The starting design was an antibody Fv modelled against a fibronectin type-III domain-containing protein from an unclassified Candidatus Kentron, lying across its N-terminal strand and neighbouring loops. Nothing was measured in a lab: every structure and outcome here was a computational prediction.

Target sequence: MHLHAKKQGSGWIALVRSAPTDGGKVAAYKAQRRDDGTDRWIDVGMAMETALDVSDQESGKRFLFRVVAVNKAGDGEASNVVQAVL

Starting design: VH: QVQLQQSGPGLVKPSQTLSLTCGISGDSVTKSLVEWNWLRQSPSRGLEWLGRTGYDGKWFNDYAVSMKSRITINPDTSRNQFSLQLNSVTPEDTAVYYCARETPNSPRIQNPVIDVWGRGTLVTVSS VL: QSVLTQPPSASGTPGQRVTISCSGSSSNIGRLDVNWYQQVPGKPPKLLIYYNNERPSGVSDRFSGSKSGTSASLAISGLQSEDEADYYCEADDTITADIVFGGGTKLTVL

Backbone model:
């Protein structure tokens, strides 16, 4: 699963992931954010589609974003990490 | 200045595998945030994106939904190239095939753009 | 069949303004940026407009782009004979994560 950051604006970023390869046993995908220099991921959105918009983020701060597959057993595979200053 | 040089056979028989190679000069196939694409163009279908490969610490591929079952795109870091293999071709796969570079074109995050195209290779699938 | 819809042809006389439309959906043009490519016969496509309305270095300011809702438009002012080419719109589609193109518009300069 690969994640692209496709667009940003003031306090928001549009993320798009690759389509699933294994036929969609995943119930949803959640977007997570980490402040640069920290080790804590927080949930900032959820979507069933390939695209997810993350909004209401602090401007001027460097963040790291990823998406994580969510299935019946809990959190699954995470994507690569993308960086942005919103 | 980045240039893309395509090579491969121009005639393929139905049910066989189409194979093309794209050489890169003036850039690297491992270049961060840059992605390397294959596209094709035919009179009946116009321009179609087939897929891409890129490197973000690991190699990844994205393939067009219609092509996923038949397509493979591979980098070759030692030759600074990337390839296309399309299995089980039919005459509907007859097209001019292009390789292309896709790169960020803004200091802010915005959708990367396809900014450099190869010259194209006509591949005919004879029935 | 192309995911984005363009008229198959357009025409104008030298000095006139011509527009070429591109119709998409909320999953592509309605959500992400539109790019335009010019293709002179016998050559590969060339990036003409990116991010809806930006021009690469070396592209005349006679070319402009715009976007509204799920549709985009390329405008060519001061039409010249060398503008005779095929023009394609392009966007990402967020349902498939594919790059999608319009069917192309052949511009004839009369």
């Amino acid at each position: 699963m690969h994640l692209h950051a496709k667009k940003q604006g003031s306090g928001w970023i549009a993320l798009v992931r690759s389509a699933p390869t294994d036929g969609g046993k995943v119930a949803a995908y959640k977007a997570q954010r980490r402040d640069d220099g920290t080790d804590r991921w927080i949930d900032v959105g959820m979507a069933m589609e390939t695209a997810l918009d993350v909004s209401d983020q602090e401007s001027g701060k460097r963040f790291l974003f990823r998406v994580v597959a969510v299935n019946k057993a809990g959190d699954g595979e995470a994507s690569n990490v993308v960086q942005a200053v919103l | 200045q980045v240039q893309l040089q395509q090579s491969g056979p121009g005639l393929v028989k139905p049910s066989q595998t189409l194979s093309l190679t794209c050489g890169i000069s003036g850039d690297s196939v491992t270049k961060s945030l840059v992605e390397w694409n294959w596209l094709r163009q035919s009179p009946s279908r116009g321009l179609e994106w087939l897929g891409r490969t890129g490197y973000d610490g690991k190699w990844f591929n994205d393939y067009a939904v219609s092509m996923k079952s038949r397509i493979t795109i591979n980098p070759d870091t030692s030759r600074n190239q990337f390839s296309l293999q399309l299995n089980s071709v039919t005459p509907e796969d007859t097209a001019v095939y292009y390789c292309a570079r896709e790169t960020p074109n803004s200091p802010r995050i915005q959708n990367p753009v396809i900014d450099v195209w190869g010259r194209g290779t006509l591949v005919t699938v004879s029935s | 069949q192309s995911v984005l819809t363009q008229p198959p042809s357009a025409s104008g006389t030298p000095g006139q303004r011509v527009t070429i439309s591109c119709s998409g959906s909320s999953s592509n043009i309605g959500r992400l940026d539109v790019n335009w490519y010019q293709q002179v016969p016998g050559k590969p496509p060339k990036l003409l407009i990116y991010y809806n309305n930006e021009r690469p270095s070396g592209v005349s300011d006679r070319f402009s782009g715009s976007k509204s809702g799920t549709s985009a438009s390329l405008a060519i002012s001061g039409l010249q004979s060398e503008d005779e080419a095929d023009y394609y719109c392009e966007a990402d589609d967020t349902i498939t994560a594919d790059i999608v193109f319009g069917g192309g518009t052949k511009l004839t300069v009369l």

Residues are numbered sequentially along each chain, not by an antibody scheme. Heavy-chain CDR3 ran beside the target's strand, with I109 resting on target A5 through Q8 and on A84. Heavy-chain E35 hydrogen-bonded to target H4, while heavy-chain D56 and F60 met target H2. Light-chain D92, D33 and R31 formed salt bridges with target K6, K7 and the E49/D53 pair, respectively.

## Heavy-chain F60Y

The CDR2 mutation F60Y was predicted to leave the complex about as stable as the baseline. Both rings lay against target H2, and the added hydroxyl found no partner on the target. Heavy-chain E35 lost its packing on target H4, at no evident cost.

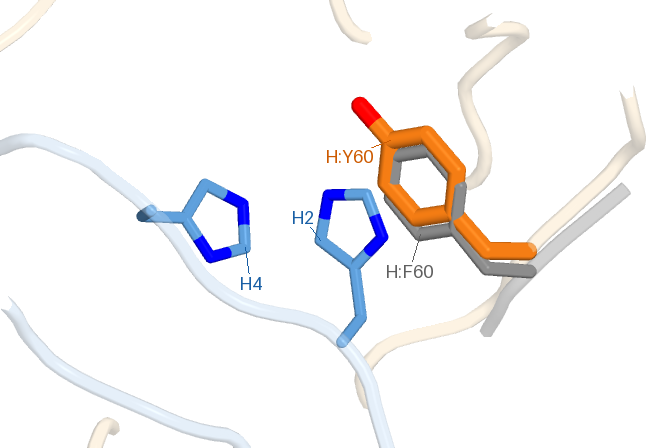
Heavy-chain F60Y beside target H2 and H4, with the old side chain gray, the new one orange and target residues blue. Here and below, any dashes link polar atoms that lie close in one sampled model; the text follows the consensus of the predictions, so the two can differ.

## Heavy-chain R52Y

In the computational screen, R52Y in CDR2 was predicted to weaken binding severely. The arginine sat near target K6, so removing a like charge might have seemed attractive. Yet the mutant could not be placed reliably on the target, leaving no contacts to explain the loss.

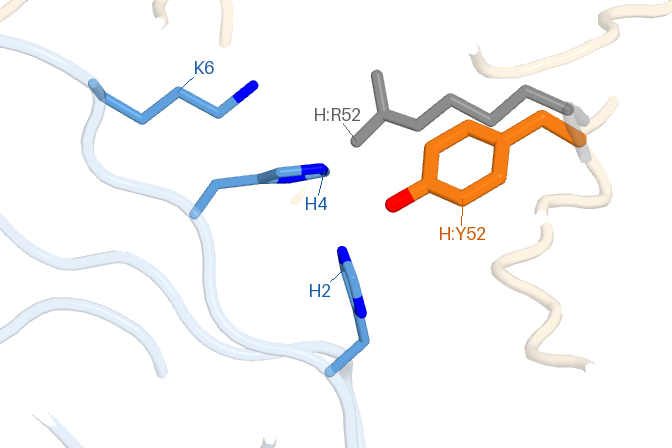
Heavy-chain R52Y with target H2, H4 and K6.

## Heavy-chain D56R

Carrying D56R in CDR2, the binder was expected to bind far worse than the baseline. The aspartate had touched and hydrogen-bonded to target H2 and N80. This mutant's placement was too uncertain to interpret, but a long, positive side chain may not fit where a short acid did.

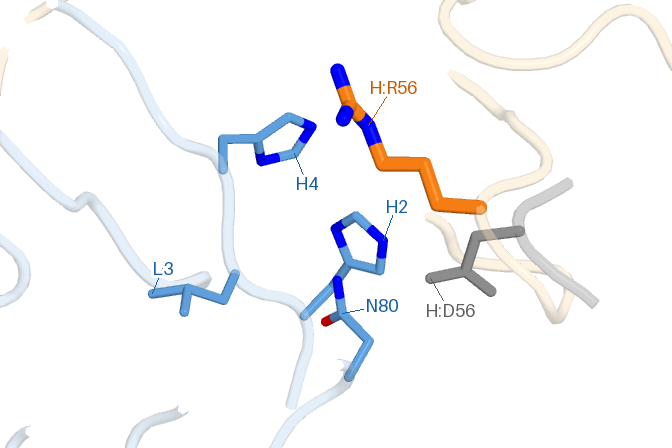
Heavy-chain D56R laid onto the earlier design's pose, with target H2, L3, H4 and N80.

## Heavy-chain R108K

R108K in CDR3 left the modelled stability essentially unchanged. Lysine leaned on target Q8 just as arginine had, suggesting that this contact did not require the guanidinium group.

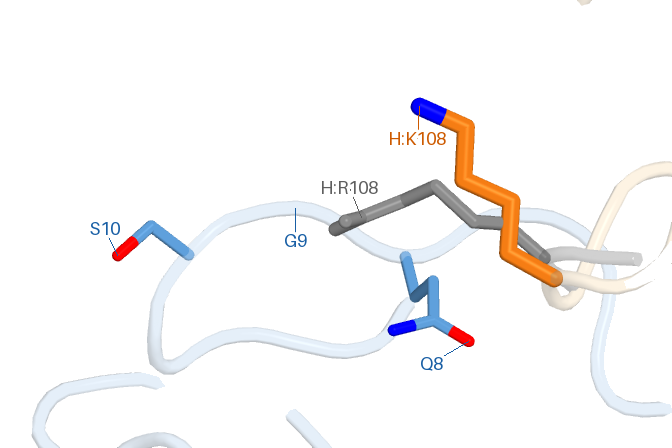
Heavy-chain R108K near target Q8, G9 and S10.

## Heavy-chain N111E

The screen predicted weaker binding for N111E, also in CDR3. The asparagine's backbone had hydrogen-bonded to that of target K6. Glutamate packed against K6 but lost this bond and formed no salt bridge, despite its complementary charge. A new bond from heavy-chain Q110 to the backbone of target Q83 apparently did not compensate.

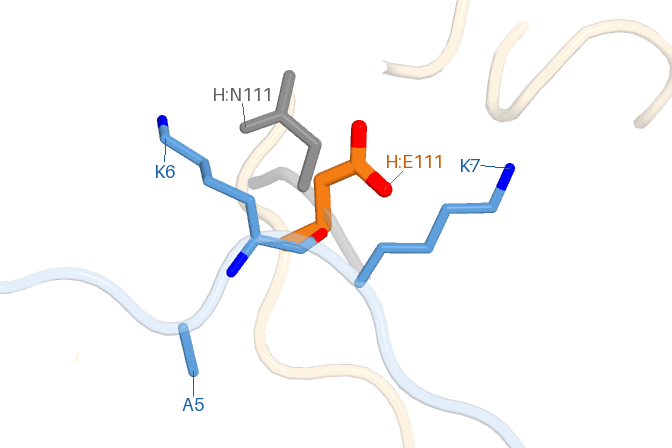
Heavy-chain N111E alongside target A5, K6 and K7.

## Light-chain T96Y

With T96Y in CDR3, the binder was predicted to bind much like the baseline. Threonine had only grazed target A19, and tyrosine made no consistent contact, so the position seemed peripheral.

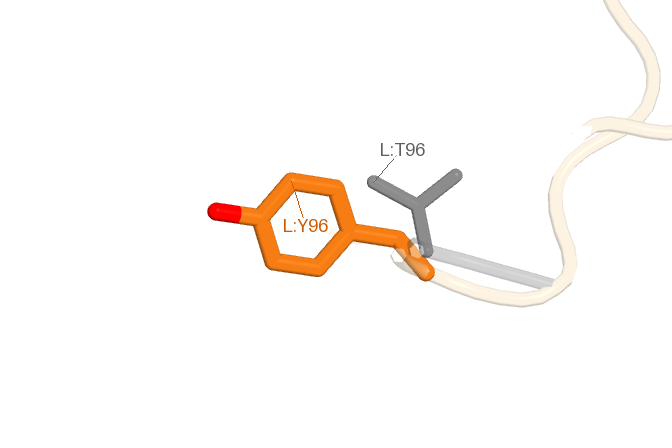
Light-chain T96Y, with no target residue close enough to be drawn.

## Heavy-chain P112F

The CDR3 mutation P112F destabilized the modelled complex. Proline had only brushed target K6, whereas phenylalanine packed against target H4, and heavy-chain N111 gained a backbone hydrogen bond with target A5. These gains did not explain the decline; proline's rigid ring may have helped shape the loop.

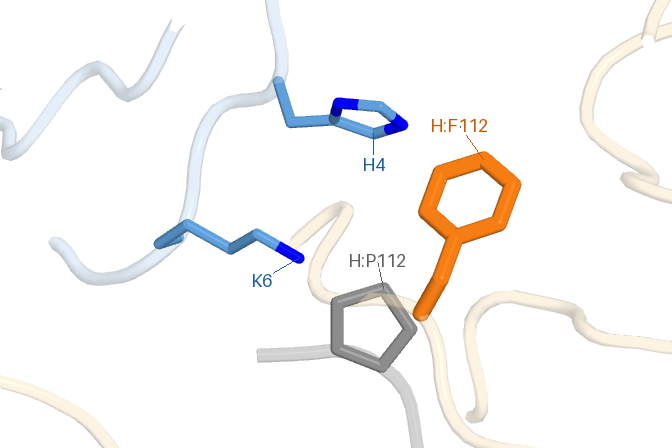
Heavy-chain P112F with target H4 and K6.

## Heavy-chain F60L

In the screen, F60L in CDR2 was predicted to strengthen binding. Leucine kept the contact with target H2 and added one with N80. Heavy-chain D56 lost its hydrogen bond to H2, but heavy-chain D62, in the framework, now touched and hydrogen-bonded to that histidine. A branched aliphatic side chain probably fitted this spot better than a flat ring. This mutant became the baseline.

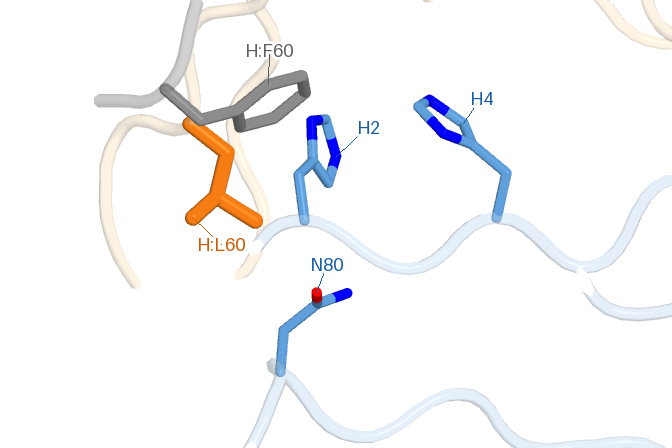
Heavy-chain F60L near target H2, H4 and N80.

## Heavy-chain L60R

Carrying L60R at the same position, the binder was expected to bind worse than the new baseline. Arginine still lay against target H2 and N80 and added a hydrogen bond to the backbone of target M1, while heavy-chain Q110 bonded to the backbone of target Q83. The cost of partly burying a charge may have outweighed these additions.

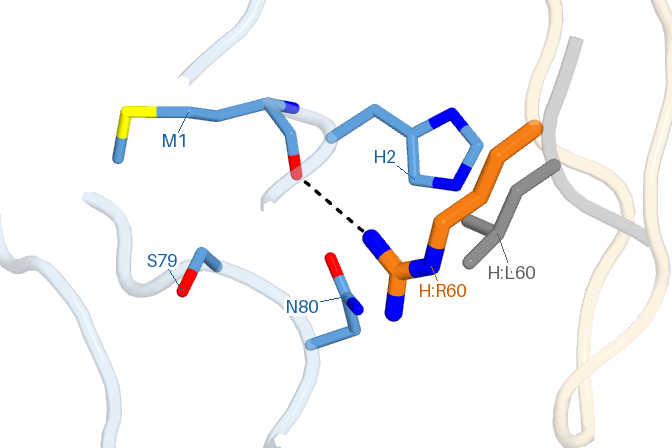
Heavy-chain L60R among target M1, H2, S79 and N80.

## Heavy-chain N111K

N111K in CDR3 was predicted to stabilize the complex. Lysine preserved the backbone hydrogen bond with target K6 that glutamate had lost. It added no target contact, however, so the reason for its advantage over asparagine remained unclear. The mutation joined F60L in the baseline.

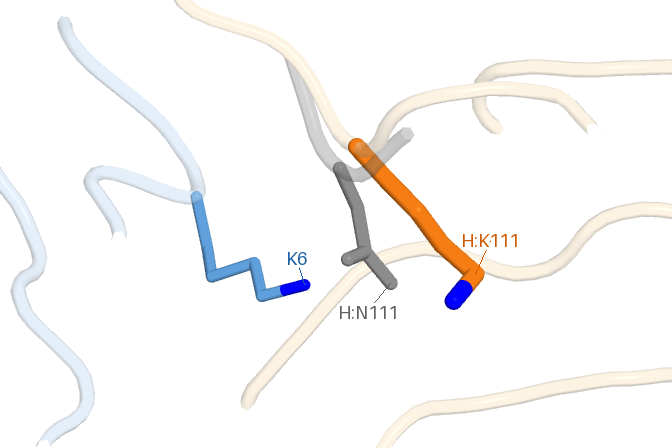
Heavy-chain N111K next to target K6.

## Heavy-chain L60A

The screen predicted that L60A in CDR2 would weaken binding. Alanine still touched target H2 but no longer reached N80. Of the residues tried here, only leucine combined both contacts with an uncharged side chain, which may explain its edge.

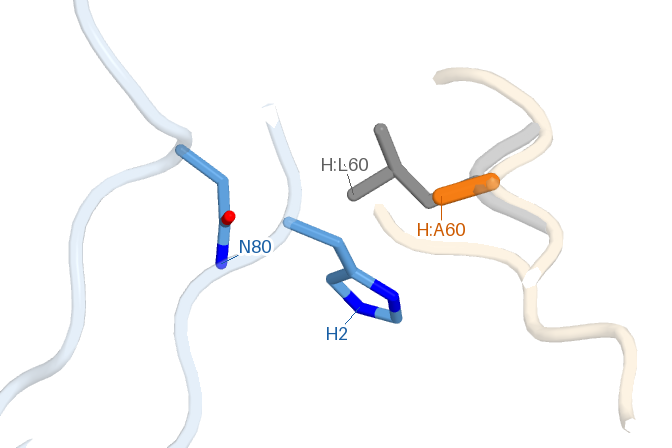
Heavy-chain L60A with target H2 and N80.

## Light-chain R31M

With R31M in CDR1, the binder was expected to bind far worse than the baseline. Arginine had formed salt bridges with target E49 and D53 and rested on A51. Methionine, long but neutral, merely skimmed target K7 and A51. The acidic patch therefore seemed to need a positive partner.

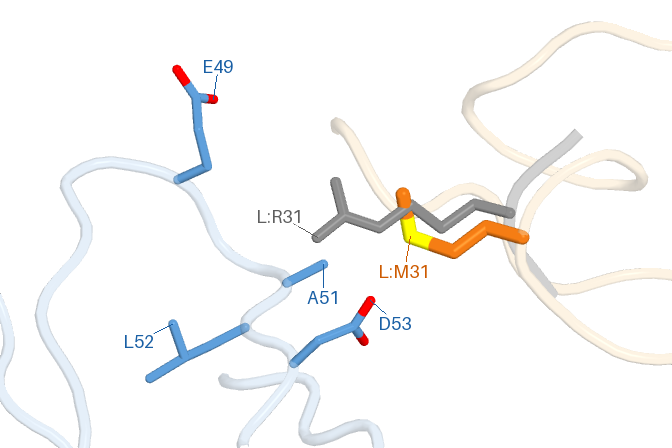
Light-chain R31M facing target E49, A51, L52 and D53.

## Light-chain T94S

T94S in CDR3 strongly destabilized the modelled complex. Serine kept the backbone hydrogen bond to target T50 but lost the packing on target A51. Since serine is threonine minus a methyl group, that small nonpolar contact probably mattered a great deal.

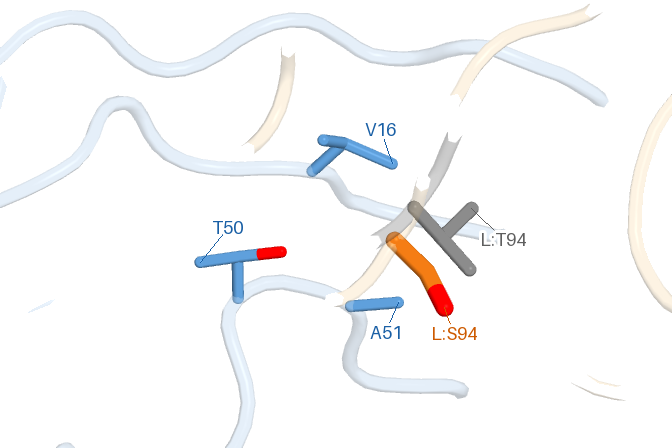
Light-chain T94S near target V16, T50 and A51.

## Heavy-chain E35P

In the screen, E35P in CDR1 was predicted to weaken binding sharply. Glutamate had packed against and hydrogen-bonded to target H4, while proline held no lasting target contact. Heavy-chain CDR3 also appeared to shift: I109 left target A5, K6 and K7, P107 and R108 engaged target V85, and R108 gained a backbone hydrogen bond to target Q8. Losing the H4 anchor, or proline's backbone constraint, may have caused this rearrangement.

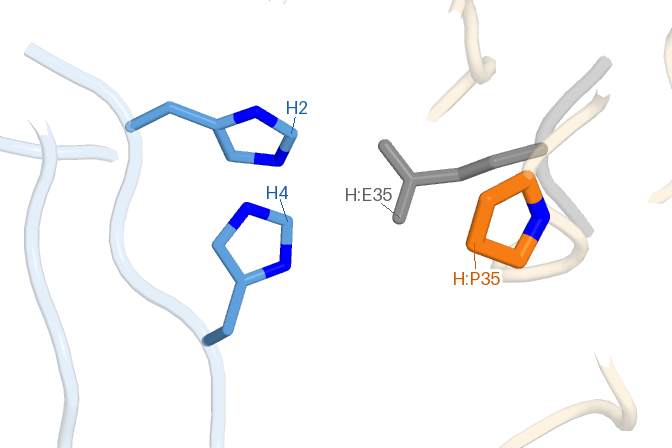
Heavy-chain E35P with target H2 and H4.

## Heavy-chain E35D

Carrying E35D at that position, the binder was predicted to bind worse than the baseline. Aspartate retained the hydrogen bond to target H4 but no longer packed against it. The loss was milder than with proline, suggesting that the acid and glutamate's extra length both contributed.

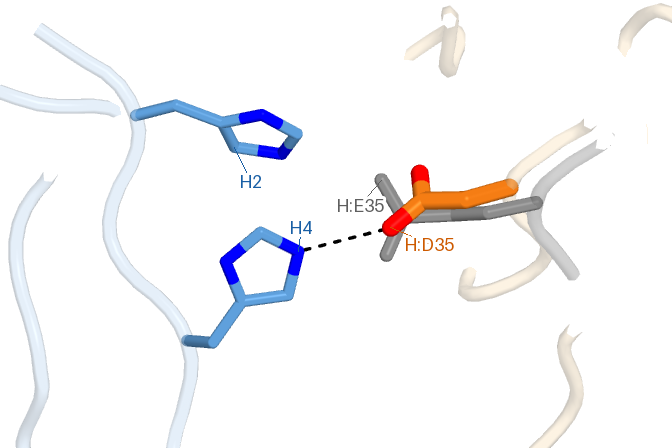
Heavy-chain E35D beside target H2 and H4.

## Light-chain T94V

The CDR3 mutation T94V was predicted to destabilize the complex, though less than serine had. Valine, shaped much like threonine, kept both the backbone bond to target T50 and the packing on A51. The contacts did not explain the drop, which hinted at some role for threonine's hydroxyl.

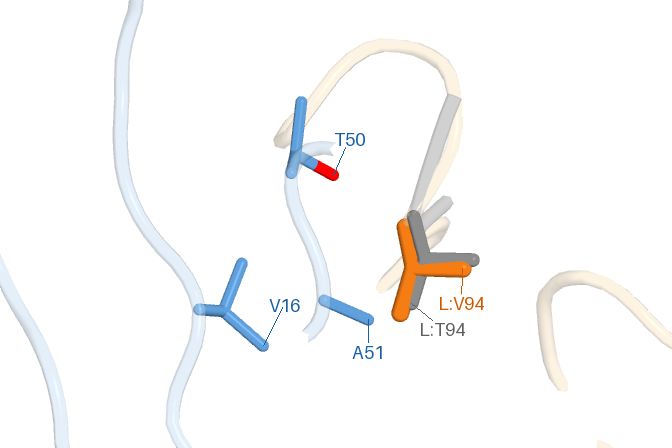
Light-chain T94V with target V16, T50 and A51.

## Light-chain T94A

The screen predicted much weaker binding for T94A. Alanine kept the bond to target T50 and added a backbone bond with A51, but no longer packed on it. Heavy-chain I109 and light-chain L32 also lost their packing on target K6. Both unbranched replacements thus fared worse than valine, suggesting that the branch mattered most.

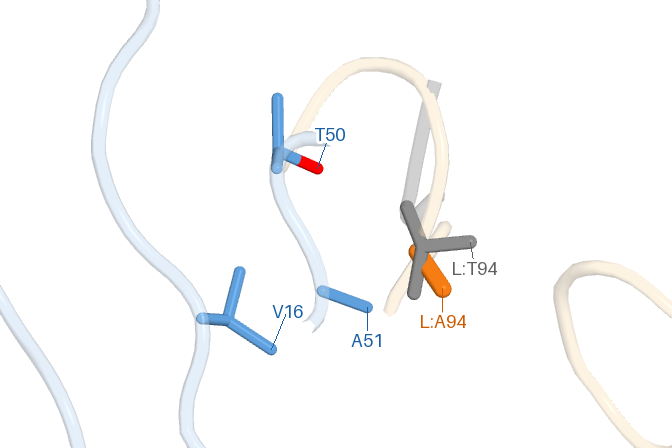
Light-chain T94A alongside target V16, T50 and A51.

## What the predictions favored

The best design carried heavy-chain F60L and N111K. It was predicted to bind far better than the start, with a confidently modelled interface.

Final design: VH: QVQLQQSGPGLVKPSQTLSLTCGISGDSVTKSLVEWNWLRQSPSRGLEWLGRTGYDGKWLNDYAVSMKSRITINPDTSRNQFSLQLNSVTPEDTAVYYCARETPNSPRIQKPVIDVWGRGTLVTVSS VL: QSVLTQPPSASGTPGQRVTISCSGSSSNIGRLDVNWYQQVPGKPPKLLIYYNNERPSGVSDRFSGSKSGTSASLAISGLQSEDEADYYCEADDTITADIVFGGGTKLTVL

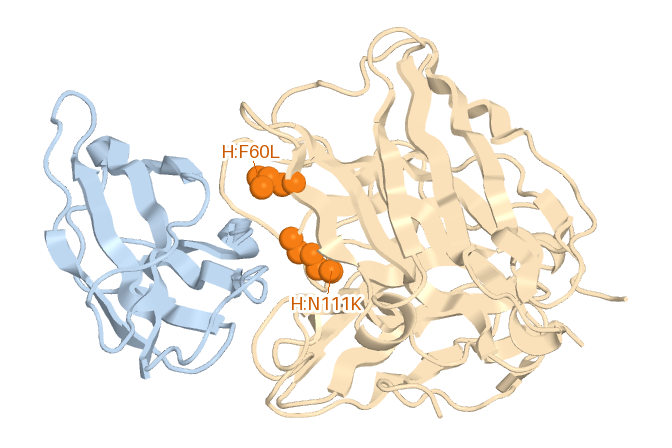
The whole final complex, with the target pale blue, the binder pale orange and the side chains changed from the start as orange spheres.

Along the target's N-terminal strand, the predictions favored a heavy-chain CDR3 that kept its backbone hydrogen bonds to K6 and Q8, with lysine at 111 and proline at 112. Heavy-chain I109 and light-chain L32, D33 and D92 supplied nonpolar packing and acidic partners for the target's lysines, although none was itself mutated. Target H4 was best served by a full-length glutamate at heavy-chain 35, and target H2 and N80 by a medium-sized aliphatic leucine at heavy-chain 60, with heavy-chain D62 bonding to H2. On the light chain, the predictions favored arginine at 31 for target E49 and D53, and the branched, polar threonine at 94 for target T50 and A51.

Heavy-chain 108 tolerated lysine, and light-chain 96 tyrosine. The changes to avoid were neutralizing light-chain R31, trimming light-chain T94, shortening heavy-chain E35 or replacing it with proline, and, also on the heavy chain, placing tyrosine at 52, arginine at 56 or 60, alanine at 60, glutamate at 111 or phenylalanine at 112.